Q: The target is the ADP-ribose pyrophosphatase YjhB, a NUDIX enzyme from Actinomycetes: MSTRANPTVDVCVLLTREDGRVLLGQRTGTGFADGQFGIPGGHLEEGESVAQGAARELKEEVGVFIDPADLECAHVAHHRNDQGQTRIGFFFTTTRWQGTPTNMEPDLCSGLSWVNPADLSTNTIPYIATIIDRIRSGEVFSVHGWDGAH

The starting nanobody, numbered sequentially along its chain: QVQLVESVGGLVQPGDSLRLSCAASGPPSSFKGAAWFRQVPGKEREFVSHINLFGATLYADSVEGRFTISRDSAKRTVYLQMNTLAPEDTAAYYCAASRSAAFLSSLESDFASWGQGTLVTVSS

Predicted starting complex, target first:
């Protein structure tokens, strides 16, 4: 019998201003990378497309409405995290949304910050910093956490 | 919709450098990066370079290593630094606004607004 892979699918959105700055959130109380900045997003749920899931997560986390048709997929990553979990991440971007980004999950996020993607703080999750660097290089796909594991 | 204005081009000698700028104006959140194309009279317009909102770049093979595209995030302005110019670089240079914030393309159809063009002449 074959064993099928069953990775978690992450859906994330880089809200991007015209000046190129992107919105990151600082994690708190999550049990992973707390205190560090990451891209808003979450897990894909049953019954939705990746674009629909990404829009849903941004409404839940930062309170903005995004038409899924306005999302561009900037990058896809195959990631094996530090807990050995295999993930496929869809990293979307958009310059269009309704509403003002607001921290809607203060128990899981200590704040939101507009940052220059070329000049990320050292307090950015290393995997996320790598994804942003790949996007800045024009790469559409990457593999992470499989080095040294074979 | 974005409006684009290129800087004045020029007449230069082979081996010289020249810097073009492209200033964008328009509604908030309408600028997503820009490309340069060029056209020799009587020929099809050809791709030169593209920079997206994140700073990723694409170059035509004929200019890679000699031309550098960049942007000023504060000013809605894209630059084309042209070094080691040769007579074959003589053309009208056009700035074109990106339809996509992330996607890089060499295809004219992926660009929404176009400047009026500026002439660069490299004497032979």

A: However plausible they look, all structures and binding effects here are computed, not measured.

Q: Is Phe54→Tyr, in the binder's CDR2, tolerated without loss of affinity?

A: No, predicted affinity drops. Phenylalanine lies against the target's Leu14, Thr16, Thr93, Ile135 and Arg136. Tyrosine keeps these contacts and adds a hydrogen bond to Thr16, but the binder's Phe31 and Leu53 stop packing against target Glu18, which may outweigh the gain.

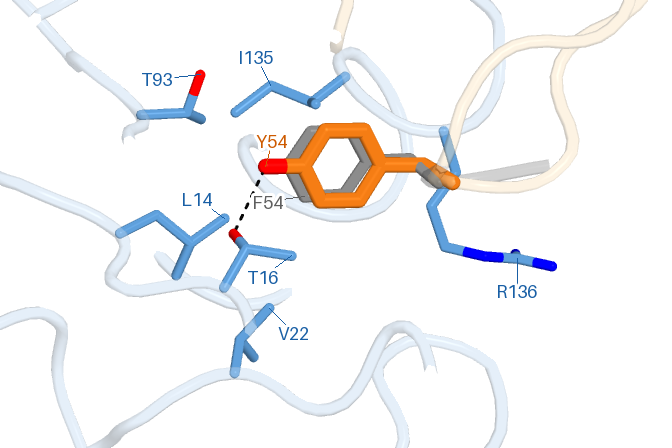
Phe54→Tyr near target Thr16, Ile135 and Arg136, with the old side chain gray, the new one orange and target residues blue. Throughout, dashed lines are the polar contacts of just the one model drawn; some don't hold up in repeat predictions, and the text doesn't count them.

Q: Could Leu53→Asp + Ser100→Tyr boost binding?

A: No, predicted binding falls sharply, and no reliable pose emerges. Leu53 in CDR2 rested on target Thr16 and Glu18, while Ser100 in CDR3 hydrogen-bonded to target Glu72. Aspartate may repel Glu18 and tyrosine may be too bulky, but their effects cannot be separated.

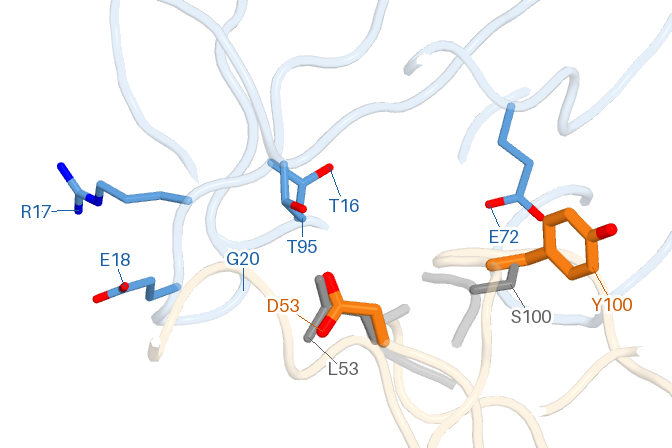
Leu53→Asp + Ser100→Tyr with target Thr16, Glu18 and Glu72.

Q: Rate Ala102→Gly, in CDR3, as positive, negative or null for affinity.

A: Negative, by prediction. Alanine packs against target Ala74 and makes a backbone hydrogen bond to target Glu72. Glycine only grazes Glu72 and Gly138, so removing the methyl group probably loosens the loop.

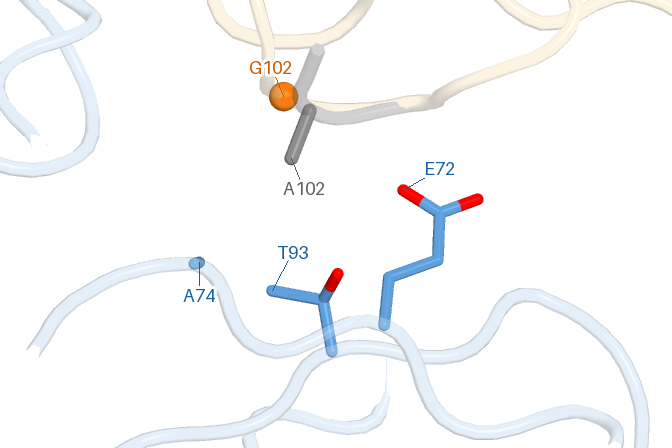
Ala102→Gly beside target Glu72 and Ala74.

Q: Before I order Ala101→Ile, does it hurt binding?

A: No, it is predicted to help. This CDR3 residue keeps its backbone bond to target Glu72 and now also packs against Thr93, Thr94 and Thr95. The branched side chain plausibly covers surface that alanine cannot reach. Some contacts elsewhere are lost, but binder Phe54 gains target Pro117. Ile101 is carried forward into the best design so far.

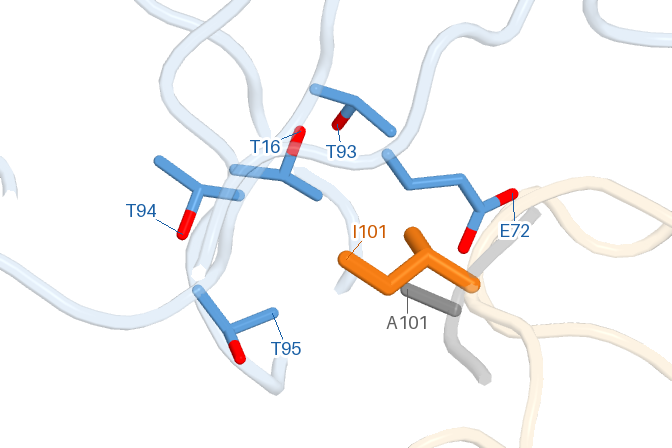
Ala101→Ile with target Glu72, Thr93, Thr94 and Thr95.

Q: Explain what Ala102→Glu does to binding.

A: It severely impairs modelled binding, leaving no trustworthy pose. Alanine's backbone bonds to target Glu72, so glutamate would probably bring both bulk and a like charge close to that acid.

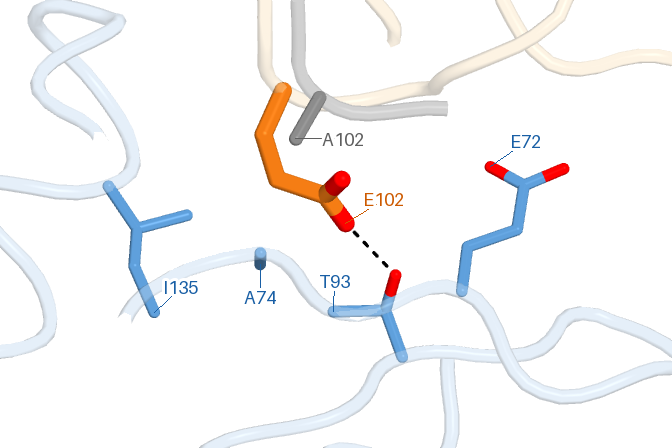
Ala102→Glu near target Glu72, Ala74 and Ile135.

Q: Is Phe54→Tyr + Ile101→Pro tolerated?

A: No, much of the predicted affinity is lost. Tyrosine adds hydrogen bonds to target Thr16, Thr93 and Arg136, but proline retains only isoleucine's contact with Thr95. Binder positions 101 and 102 both lose their backbone bonds to target Glu72. Proline has no backbone NH to donate, making it a suspect, though this round does not isolate it.

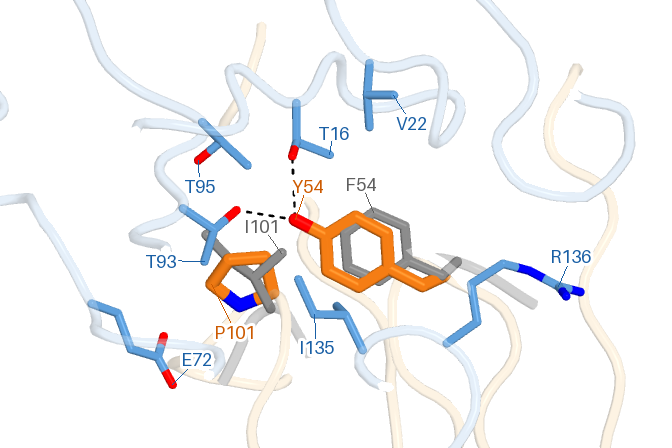
Phe54→Tyr + Ile101→Pro with target Thr16, Glu72, Thr93 and Arg136.

Q: Could Phe103→Ser, in CDR3, strengthen binding?

A: No, predicted binding stays about level. The ring lies on target Glu72, Ala74 and Val140, whereas serine just brushes Glu72. New contacts may compensate: binder Asn52 bonds to the target's Arg136 backbone, and binder Ala102 meets target Ile135. Phe103 stays.

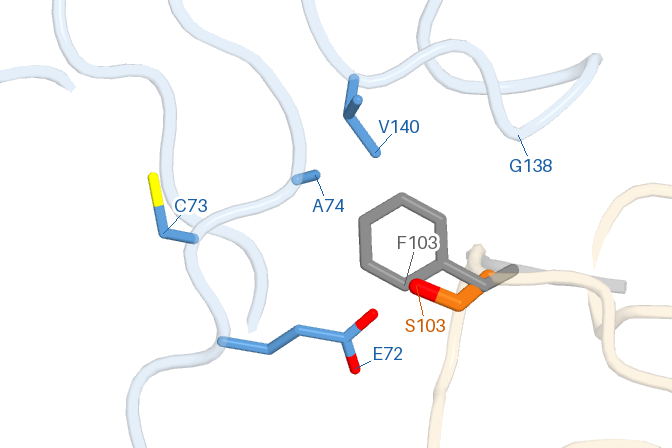
Phe103→Ser beside target Glu72, Ala74 and Val140.

Q: How would you rate Leu53→His?

A: Negative for computed affinity. Histidine keeps leucine's packing on target Thr16 and Glu18 and adds a hydrogen bond to the Arg17 backbone. However, binder Phe31 loses target Glu18, and binder Phe54 loses target Pro117. The polar ring may fit less comfortably among its neighbours.

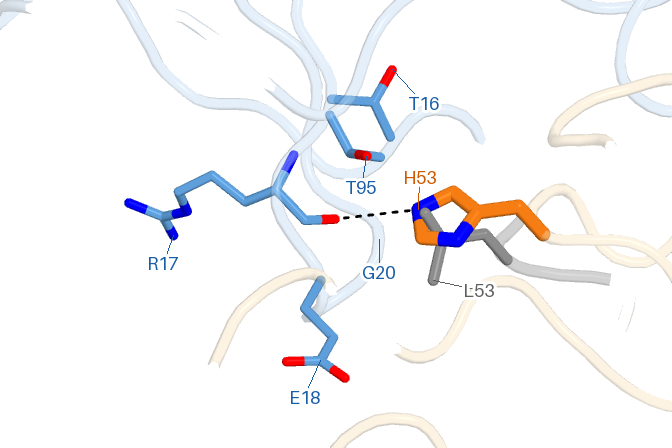
Leu53→His with target Thr16, Arg17 and Glu18.

Q: Before Phe54→Asp + Ile101→Ala goes on the order sheet, does it hurt?

A: Yes, predicted binding suffers badly, with no dependable pose. The pair removes the ring lying against target Thr16, Pro117, Ile135 and Arg136, along with the side chain covering Thr93 to Thr95. Alanine was workable in the starting design, which suggests that a charge in the ring's largely nonpolar site adds to the damage.

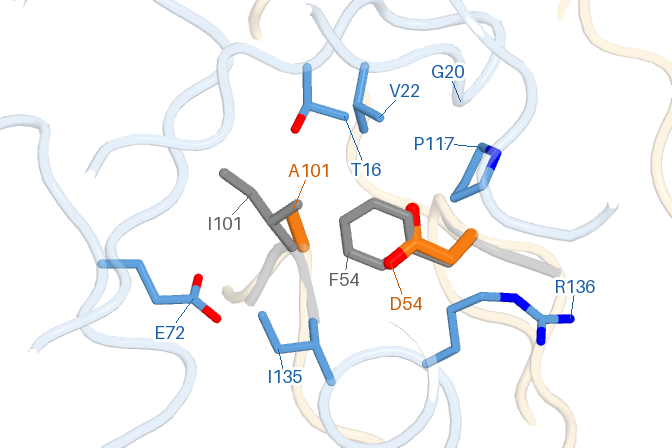
Phe54→Asp + Ile101→Ala overlaid on the earlier design's pose, near target Thr16, Glu72 and Ile135.

Q: What does Asn52→Tyr + Ala102→Val do?

A: It greatly weakens modelled binding, and the binder cannot be placed with confidence. Asn52 in CDR2 had no steady target contact, while Ala102 made a backbone bond to target Glu72. Both replacements are larger, so crowding is possible at either position.

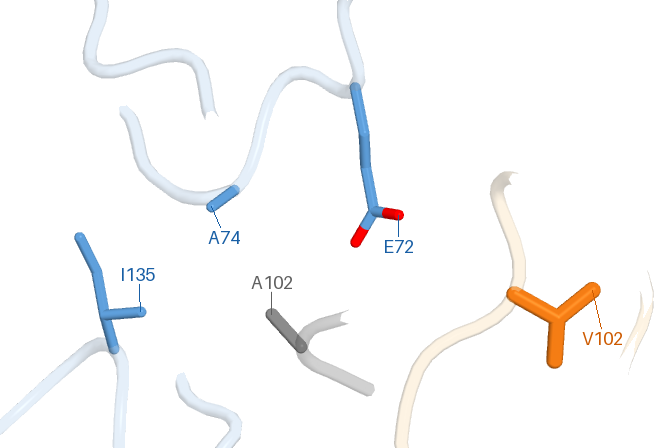
Ala102→Val, from this pair, overlaid on the earlier design's pose near target Glu72, Ala74 and Ile135.

Q: Does affinity hold up with Ser29→Glu + Leu53→Pro?

A: No, it is predicted to fall steeply. Ser29 in CDR1 makes backbone bonds to target Glu18 and Thr95 and packs on the latter; glutamate keeps only the Thr95 bond. Proline gives up leucine's packing and merely skims target Thr16 and Gly20. Together they seem to loosen the hold around Glu18.

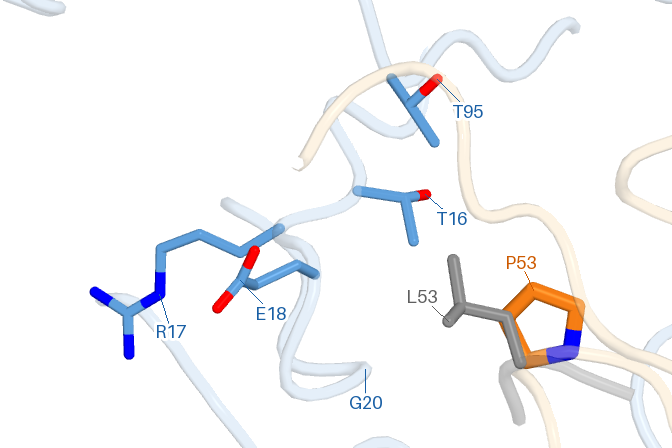
Leu53→Pro, from this pair, near target Thr16, Glu18 and Gly20.

Q: Could Phe54→Ile + Ser100→His improve binding?

A: No, it is expected to reduce it. Isoleucine keeps target Ile135 and Arg136 but misses Thr16 and Pro117, which the ring reached. Histidine loses serine's hydrogen bond to target Glu72. Either loss could be responsible.

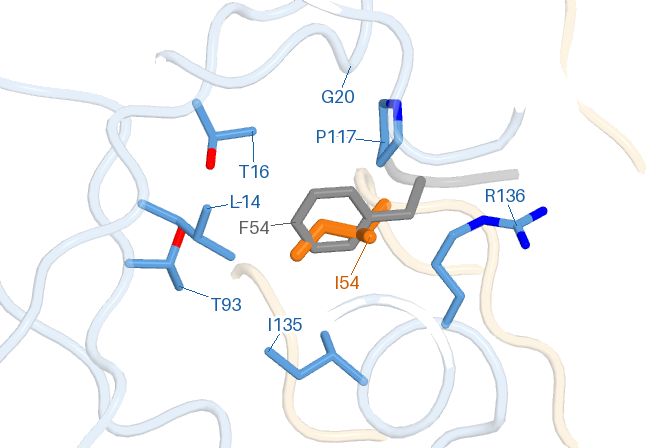
Phe54→Ile, from this pair, with target Thr16, Pro117, Ile135 and Arg136.

Q: Is Leu53→Tyr + Phe103→Leu positive, negative or null?

A: Strongly negative in the predictions. Tyrosine bonds to the backbone of target Arg17 and Glu18 but no longer packs on Glu18, and binder Ser29 and Phe31 lose their contacts there too. Leucine scarcely reaches the ring's former partners, target Glu72 and Val140. Since serine was tolerated at 103, tyrosine is the likelier cause, though not tested alone.

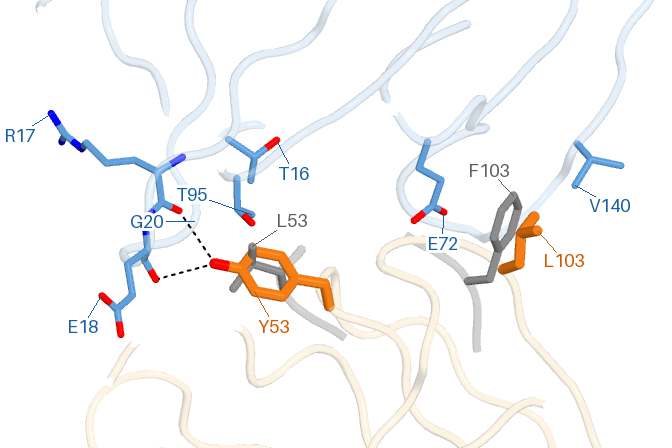
Leu53→Tyr + Phe103→Leu with target Arg17, Glu18, Glu72 and Val140.

Q: If I order Phe54→Tyr + Ala56→Gly, does binding suffer?

A: No, predicted binding improves. Tyrosine keeps the ring's contacts, adds target Leu14 and Val22, and hydrogen-bonds to Thr16, Thr93 and, through backbone, Arg136. Binder Asn52 also bonds to the Arg136 backbone. Glycine, like alanine, hardly touches Arg136, but may let CDR2 settle differently. Tyrosine fared worse in earlier settings, so it may depend on Gly56, Ile101 or both. Both substitutions join the best design so far.

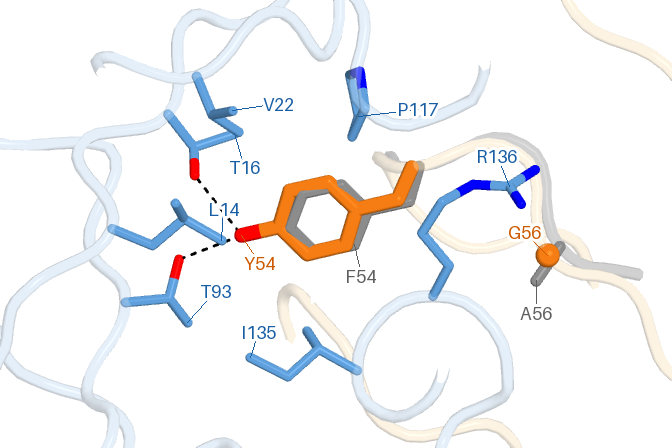
Phe54→Tyr + Ala56→Gly with target Leu14, Thr16, Val22, Thr93 and Arg136.

Q: Explain the effect of Ala102→Val on its own.

A: It impairs predicted binding. Valine packs against target Ala74 and Ile135 but gives up alanine's backbone bond to Glu72. Its branched side chain may push the loop out of bonding position.

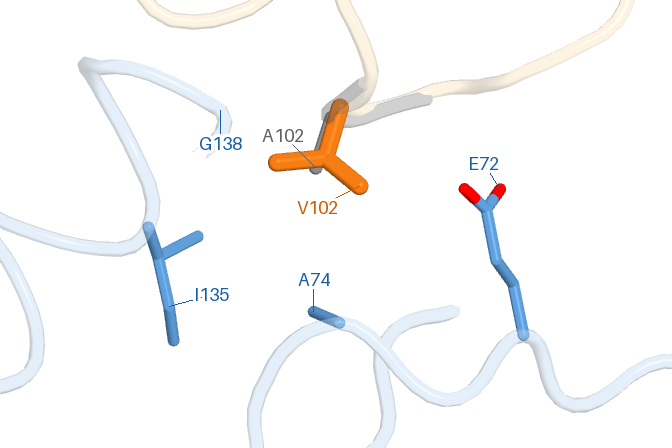
Ala102→Val near target Glu72, Ala74 and Ile135.

Q: Is Tyr54→Thr tolerated?

A: No, computed affinity drops heavily and the binder adopts a different pose. Tyrosine's packing and hydrogen bonds around target Thr16 and Arg136 disappear, and threonine bonds to Glu72 instead. A hydroxyl without the ring appears unable to anchor CDR2.

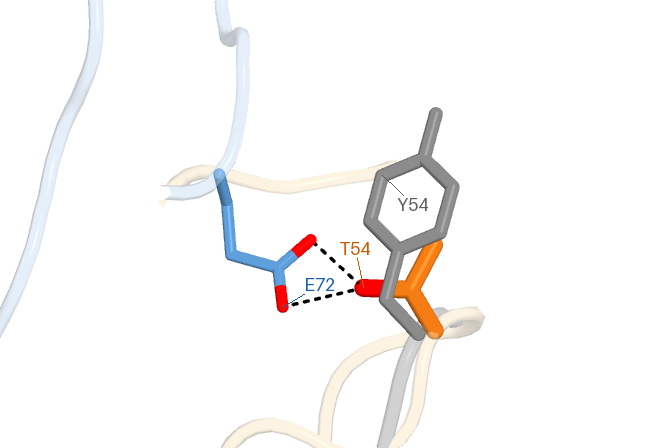
Tyr54→Thr with target Glu72, the earlier binder overlaid on the variant's pose.

Q: Could Asn52→Ser + Phe103→Trp boost binding?

A: No, predicted binding declines. Tryptophan keeps phenylalanine's packing on target Glu72, Ala74 and Val140 and adds a bond to the Cys73 backbone. The shorter serine loses asparagine's bond to the target's Arg136 backbone, and binder Tyr54 loses target Leu14. Those losses may dominate, but neither substitution is isolated.

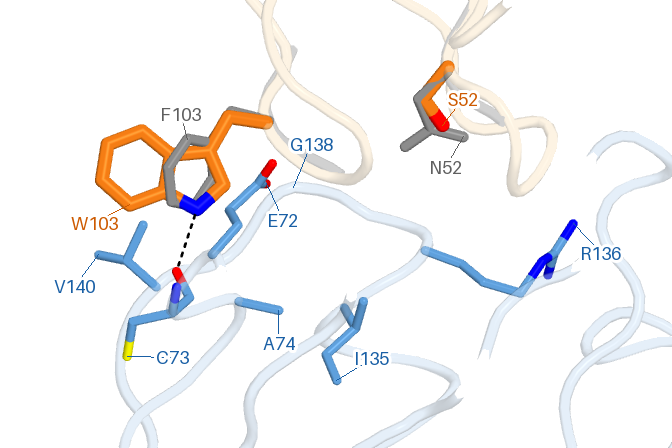
Asn52→Ser + Phe103→Trp with target Glu72, Cys73, Arg136 and Val140.

Q: Which design comes out best overall?

A: The one carrying Phe54→Tyr + Ala56→Gly + Ala101→Ile, which has a confidently modelled interface and is predicted to bind far better than the start: QVQLVESVGGLVQPGDSLRLSCAASGPPSSFKGAAWFRQVPGKEREFVSHINLYGGTLYADSVEGRFTISRDSAKRTVYLQMNTLAPEDTAAYYCAASRSIAFLSSLESDFASWGQGTLVTVSS

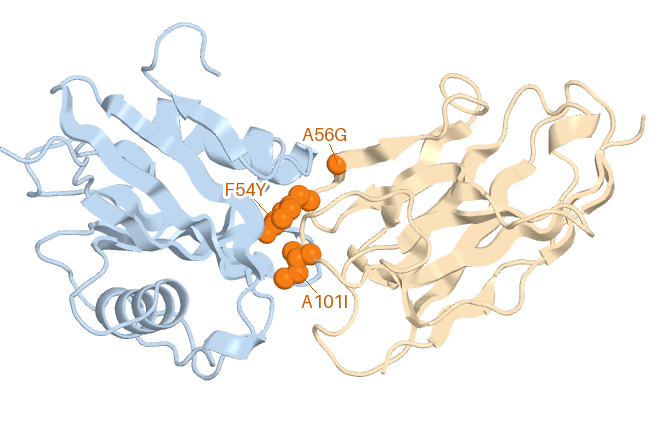
The whole final complex, with the target pale blue, the binder pale orange and side chains that differ from the start as orange spheres.

Q: What does this target want from a binder?

A: The predictions favor an aromatic ring at binder position 54, between the target's Leu14–Thr16 strand and Ile135–Arg136 helix, with tyrosine best when accompanied by Gly56 and Ile101. In CDR3 they favor a branched hydrophobic residue at 101 against target Thr93 to Thr95, alanine at 102, and hydrogen bonds from positions 100 to 102 to target Glu72. Position 103 is more forgiving, accepting serine.

Leucine remains the preferred residue at 53, beside target Glu18, which also engages binder Ser29, Phe31, Arg71 and Arg76. The predictions argue against acids near target Glu18 or Glu72, prolines at 53 or 101, and losing the ring at 54, although much of that evidence comes from paired substitutions. An extra hydrogen bond seems a poor trade when neighbouring contacts are lost.